Side-chain swaps in a minibinder against Prp

The target is the ribosomal processing cysteine protease Prp from Bacillota.

Target sequence: MIKVQIKRNNKYITQIKIKGHAQFGEYGKDLVCAGVSAVATGICNTLAKKGFLEEKKCAIILKNGNIMIDVYENDEVMQVILETLVISLESFTEDYHQYIKITYEEE

Starting binder sequence: NLIERVRDFTRELLENPDDVDEIFDELDEDSTSPVDIFKATLALVAKAMNDVAKAKGGSEELLALVERIIEKIGQRYVEFLAKQ

Backbone model:
């Protein structure tokens, strides 16, 4: 099962964790796992390309099929990028709740 | 308006599943526009899911699942924009 944890402070995303999306089948990839992996990788690449890692406004850890995005300094463009990730992940849960679960935490 | 642009792009991906790689390659990856960020994200998801569906035999049922997810992502982003 893919597990997503989203932390917010008020409205702003402060952390996103994604686990279990790298557990693909033999001949192909599970559709949900492939979609989650693509969205997460694309968003991480976008954060890096916009300079947020270089500026130390966020950090990204990609290890062992786990992704963790930590926000250290908020930025309006960064939040749009992060909200795009959240919206995309939420779209999987309506039809694929047996494969993906999202939990939310307020700080 | 931004909502119509999101709907039109989502429809473009749904109606042209064989062109998704080309559509993705033509997007402005340097843009900071929320709509352009969404378009790049949706195209990437469409590409990844279409590739998996084809690897599993490309049945009408699998392709319909891909289309349903693409459509839901587009609809959720429209809802997000309406709240801004």
């Amino acid at each position: 099962m893919i597990k997503v944890q989203i932390k917010r402070n008020n409205k702003y995303i402060t952390q996103i964790k994604i686990k279990g999306h790298a557990q693909f089948g033999e001949y192909g990839k599970d559709l949900v796992c492939a979609g989650v992996s693509a969205v997460a990788t694309g968003i991480c690449n976008t954060l890096a390309k916009k300079g947020f890692l270089e500026e130390k406004k966020c950090a990204i850890i990609l290890k062992n099929g786990n992704i963790m995005i930590d926000v250290y300094e908020n930025d309006e463009v960064m939040q749009v990028i992060l909200e795009t990730l959240v919206i995309s992940l939420e779209s999987f849960t309506e039809d694929y709740h047996q494969y993906i679960k999202i939990t939310y935490e307020e700080e | 308006n931004l909502i119509e642009r999101v709907r039109d792009f989502t429809r473009e991906l749904l109606e042209n599943p064989d062109d998704v790689d080309e559509i993705f390659d033509e997007l402005d990856e340097d843009s900071t526009s929320p709509v352009d960020i969404f378009k790049a994200t949706l195209a990437l998801v469409a590409k990844a899911m279409n590739d998996v569906a084809k690897a599993k035999g490309g049945s009408e049922e699998l392709l319909a699942l891909v289309e349903r997810i693409i459509e839901k992502i587009g609809q959720r982003y429209v809802e997000f924009l309406a709240k801004q």

All structures here are computed, and the effects on binding are predictions that no experiment has tested.

The first variant swaps the binder's Leu44 to Arg and Met49 to Trp in helix 3, and Glu61 to Asp and Leu65 to Met in helix 4. The set is predicted to be advantageous and becomes the current lead. Trp49 keeps the target's Gly35 and Phe92 as neighbors but gives up Leu31, while Arg44 and Met65 retain their predecessors' partners and Asp61 has no steady one. The broad indole may cover the nonpolar surface better, but no swap can be credited alone.

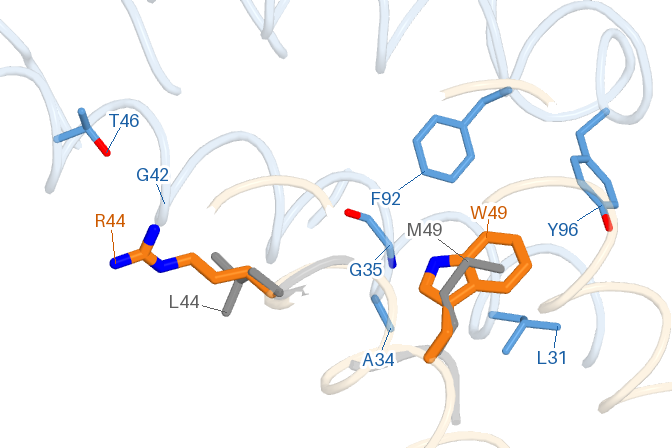
Met49 to Trp and Leu44 to Arg near the target's Gly35, Gly42 and Phe92, with old side chains gray, new ones orange and target residues blue. Each close-up shows one of several predicted models, with close polar atoms joined by dashes; the text follows the consensus of the predictions, so the two can differ.

Swapping Ser31 to Thr in a loop and Arg76 to Leu in helix 4 is predicted to be severely damaging, leaving the binder with no reliable placement. Ser31 only grazes the target's Lys50, whereas Arg76 lies along Ile87 and Ser91 and forms salt bridges with Glu90 and Glu94. Putting a short hydrocarbon beside those acids is the likelier cause.

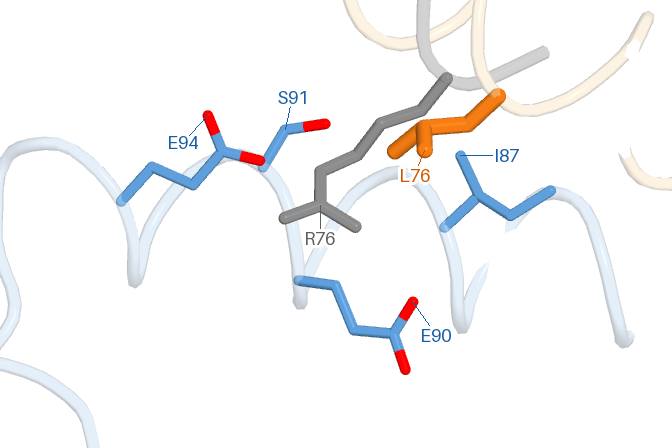
Arg76 to Leu, with the target's Ile87, Glu90, Ser91 and Glu94.

In helix 3, Thr41 to Ala comes with Val45 to Ile. This variant is predicted to be strongly advantageous and takes over as the current lead. Ala41 adds the target's Thr46 to its contact with Thr84, and Ile45 extends beyond Val39 to Gly42 and Ile43. Trimming one side chain while lengthening another may seat the helix more snugly. The gain comes even though binder Arg76 loses its salt bridges.

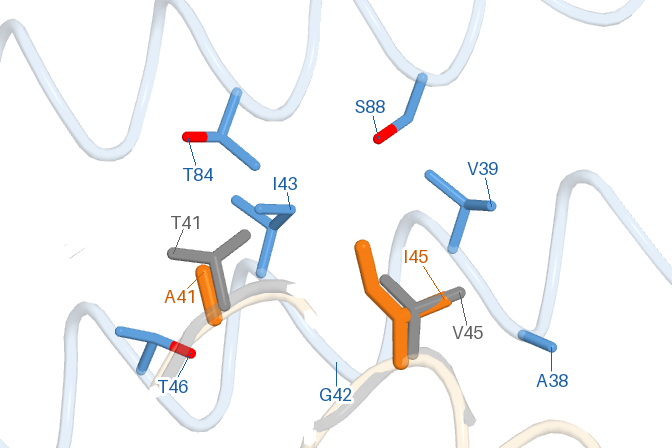
Val45 to Ile and Thr41 to Ala among the target's Val39, Gly42, Ile43, Thr46 and Thr84, with the old binder laid onto the new pose.

Next, Ala40 to Leu in helix 3 is paired with Tyr77 to Phe in helix 4. The predicted effect is advantageous, and both join the current lead. Leu40 only brushes the target's Thr46 and Lys50, but Phe77 settles against Val80 and Ile87, which the tyrosine merely skims. Shedding the hydroxyl plausibly suits this nonpolar patch.

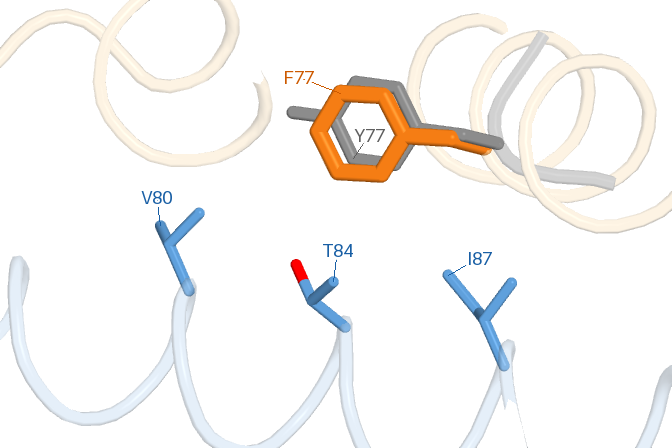
Tyr77 to Phe, with the target's Val80, Thr84 and Ile87.

Glu29 to Asp in the loop and Ala48 to Val in helix 3 are predicted to be tolerated, with no clear gain, so the current lead stands. Asp29 preserves a backbone hydrogen bond to the target's Lys50. Val48 rests against Ala38 and Thr41 just as alanine does, its extra methyl groups finding no new partner.

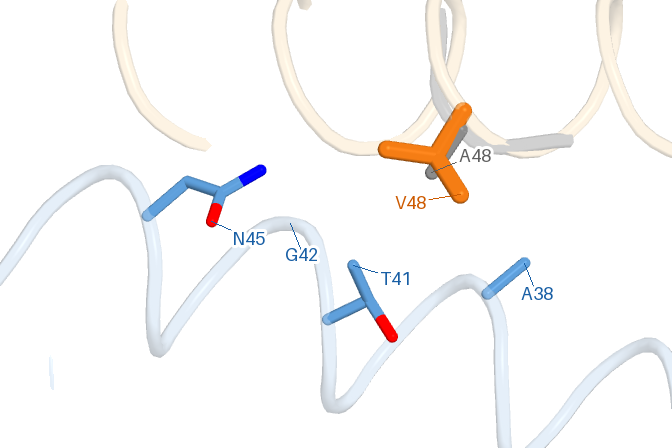
Ala48 to Val, with the target's Ala38, Thr41, Gly42 and Asn45.

Another variant swaps Phe38 to Trp and Leu40 to Phe, both in helix 3. It is predicted to be highly damaging and is dropped. Trp38 still meets the target's Thr84, and Phe40 presses against Thr46, Lys49 and Lys50. However, binder Phe77 loses Val80, and binder Arg44 sits close to the like-charged Lys49. The added bulk may disturb the fit nearby.

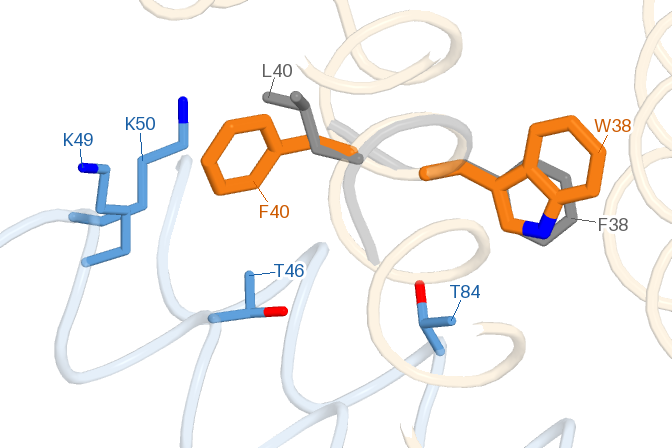
Leu40 to Phe and Phe38 to Trp, with the target's Thr46, Lys49, Lys50 and Thr84.

For Leu40 to Asn with Phe77 to His, the prediction is severely damaging, and the current lead stays. Asn40 has no lasting contact. His77 hydrogen bonds to the target's Thr84 and keeps Ile87, but Val80 loses both this ring and binder Pro34. A polar bond seems a poor trade for that nonpolar cover.

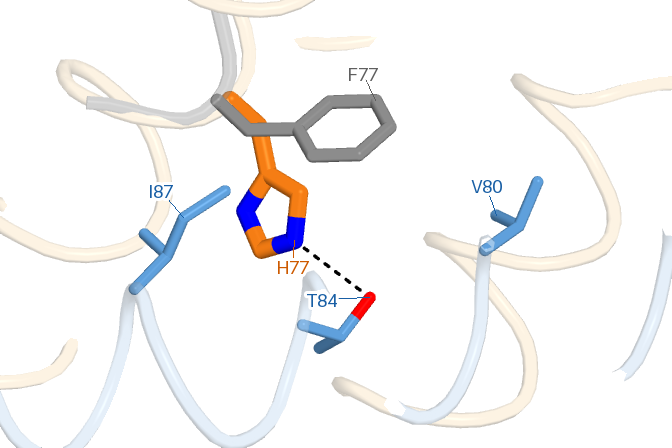
Phe77 to His, with the target's Val80, Thr84 and Ile87.

Swapping Arg44 to Tyr in helix 3 and Arg68 to Leu in helix 4 is predicted to be damaging, so neither is kept. Tyr44 covers the same target residues as the arginine does in the current lead: Gly42, Asn45, Thr46 and Lys49. Leu68 touches Asp95 but cannot replace the salt bridge to it or the hydrogen bond to Tyr96, which may explain the decline.

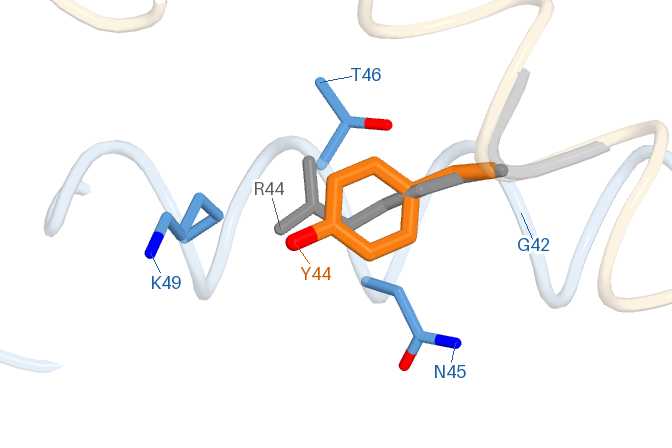
Arg44 to Tyr, with the target's Gly42, Asn45, Thr46 and Lys49.

Phe38 to His and Phe77 to Leu together are predicted to be very damaging and are discarded. His38 reaches the target's Val80 and hydrogen bonds to Thr84. Leu77 holds Ile87 but loses Val80, and binder Ile45 slips off Gly42. Leucine is nonpolar too, so the size and flat shape of phenylalanine may matter.

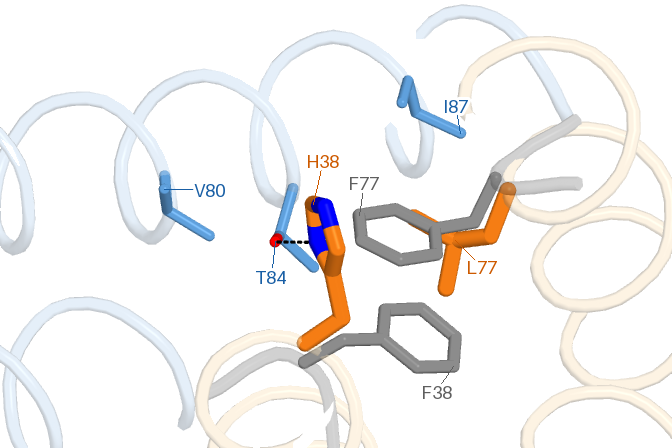
Phe77 to Leu and Phe38 to His, with the target's Val80, Thr84 and Ile87.

In helix 4, Ile73 to Ala is combined with Phe77 to Asp. The pair is predicted to be severely damaging, and no convincing complex emerges. In the current lead, Ile73 leans on the target's Ser88 and Phe77 covers Val80 and Ile87. Shrinking both probably leaves a gap, and burying aspartate's charge against hydrocarbon would be costly.

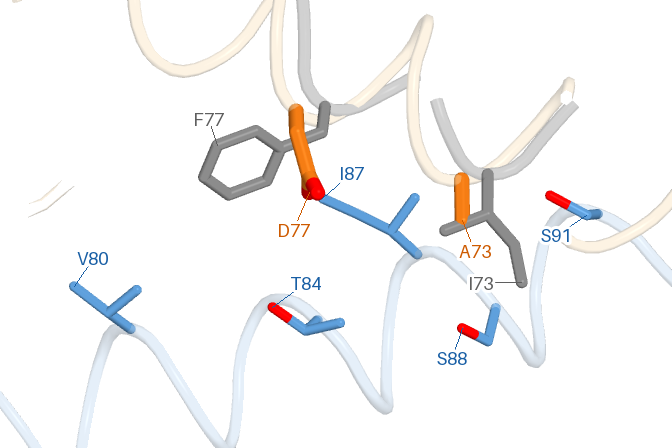
Ile73 to Ala and Phe77 to Asp, with the target's Val80, Thr84, Ile87, Ser88 and Ser91.

The swaps Ala48 to Ser and Arg76 to Lys are predicted to be tolerated, without displacing the current lead. Ser48 keeps alanine's partners and adds a hydrogen bond to the backbone of the target's Ala38. Lys76 keeps Ile87 and Ser91, trading contact with Glu90 for a salt bridge to Glu94. Either long, basic side chain appears to serve here.

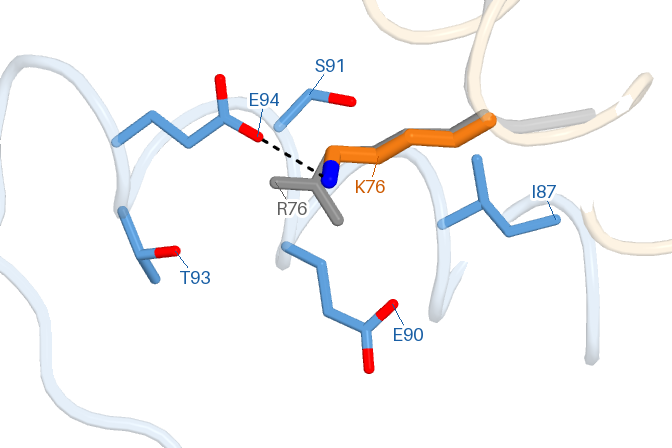
Arg76 to Lys, with the target's Ile87, Glu90, Ser91 and Glu94.

A broader variant swaps Leu40 to Tyr, Arg44 to Gln, Met65 to Leu and Ile73 to Tyr. Its predicted effect is highly damaging, and it is set aside. The tyrosines add contacts, but Gln44 retains only the target's Gly42, and Leu65 loses Val32. Binder Pro34, Ala41 and Trp49 also part from Val80, Thr84 and Phe92, respectively, suggesting that the larger rings unsettle the helices.

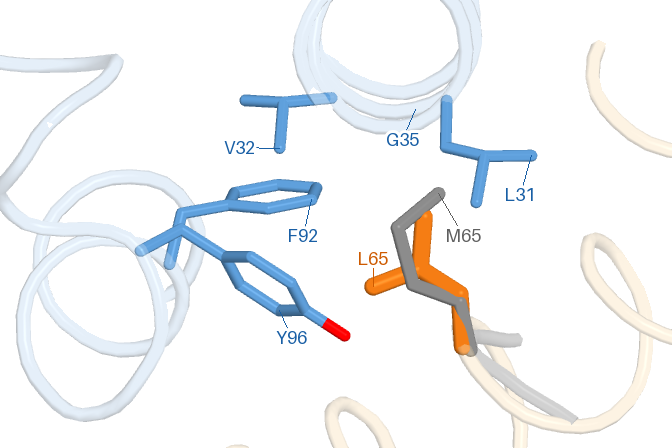
Met65 to Leu, with the target's Leu31, Val32, Phe92 and Tyr96.

Arg44 to Gln, Ile45 to Leu and Lys56 to Tyr in helix 3, along with Arg76 to Lys, are predicted to be damaging, and none is carried forward. Leu45 keeps isoleucine's partners, Tyr56 rests on the target's Ala34, and Lys76 again pairs with Glu94. Gln44 gives up Asn45, Thr46 and Lys49, while binder Asp61 loses its contacts with Tyr27 and Leu31. The shorter reach at position 44 is one possible cause.

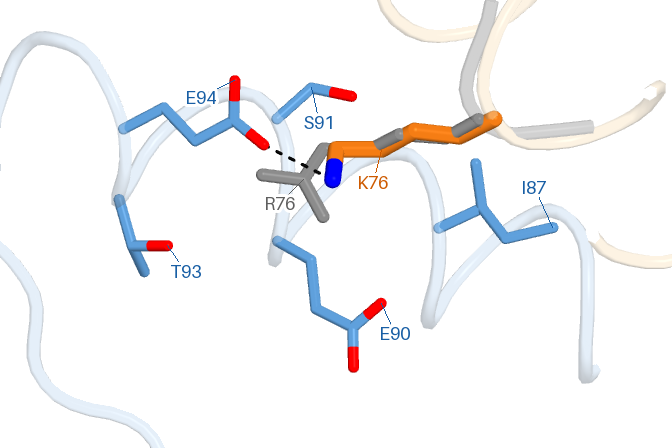
Arg76 to Lys, with the target's Ile87, Glu90, Ser91 and Glu94.

With Ser31 to Tyr and Leu40 to Gln, the prediction is damaging, and the current lead remains. Tyr31 hardly reaches the target's Lys50, much like serine, while Gln40 hydrogen bonds to it. Exposed hydrogen bonds often add little because water competes for them, but the contacts do not explain the decline.

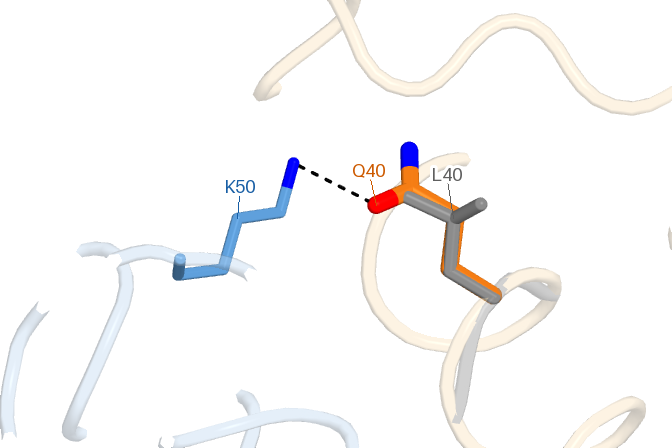
Leu40 to Gln, with the target's Lys50.

Phe38 to Glu in helix 3 and Phe80 to Leu in helix 4 are predicted to be severely damaging and are not retained. Glu38 hydrogen bonds to the target's Thr84, but Leu80 lets go of Glu83 and Ile87. Binder Pro34, Ala41 and Trp49 lose contacts too, so one or both rings may help hold the wider interface in place.

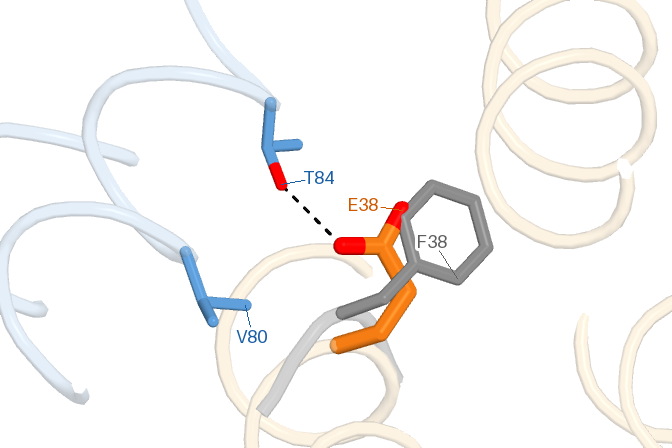
Phe38 to Glu, with the target's Val80 and Thr84.

Swapping Ala48 to Glu in helix 3 and Ile69 to Phe in helix 4 is predicted to be damaging. Glu48 gains a hydrogen bond to the target's Asn45, and Phe69 adds Asp95 to its contacts with Ser91, Phe92 and Tyr96. Binder Ile45 loses Gly42, but it also does so in a tolerated variant. Crowding is possible, though the contacts leave the cause open.

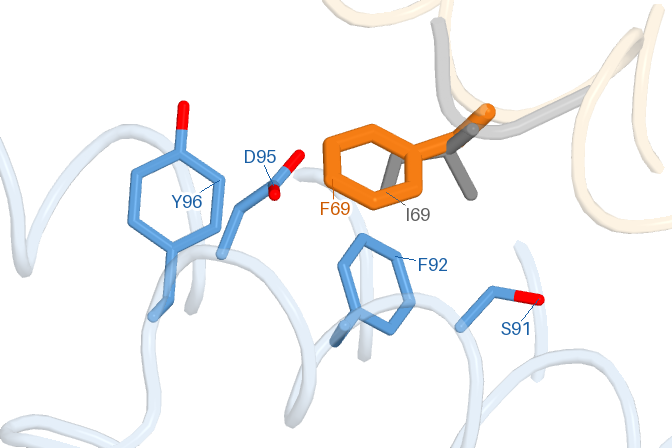
Ile69 to Phe, with the target's Ser91, Phe92, Asp95 and Tyr96.

The best design overall is the current lead, carrying Leu40, Ala41, Arg44, Ile45, Trp49, Asp61, Met65 and Phe77. It is predicted to bind much better than the starting design, with a confidently modeled interface.

Final binder sequence: NLIERVRDFTRELLENPDDVDEIFDELDEDSTSPVDIFKLALARIAKAWNDVAKAKGGSEDLLAMVERIIEKIGQRFVEFLAKQ

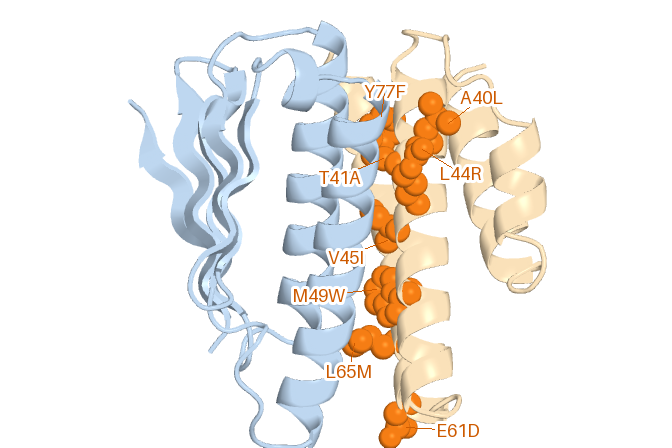
The final complex, with the target pale blue, the binder pale orange and side chains that differ from the start as orange spheres.

Against this target, the predictions favor a closely fitted nonpolar core on binder helices 3 and 4. Small Ala41 sits by the target's Thr84, and Ile45 covers Val39, Gly42 and Ile43. Binder Trp49, Met65 and Ile69 gather around the target's Phe92, while Ile73 meets Ser88. Phenylalanine is favored at binder positions 38, 77 and 80, facing the target's Val80, Glu83, Thr84 and Ile87.

Around that core, the predictions favor long, basic side chains on the binder: Arg44 along the target's Gly42 to Lys49, Arg68 at Asp95, and Arg or Lys at position 76 near Glu90 and Glu94. Binder position 48 accepts Ala, Ser or Val, and leucine fares best at position 40. Because the swaps come in groups, these preferences are inferences. The predictions argue against aromatic bulk at position 40, leucine in place of Arg68 or Arg76, and giving up a phenylalanine for a smaller or polar residue, even when a new hydrogen bond results.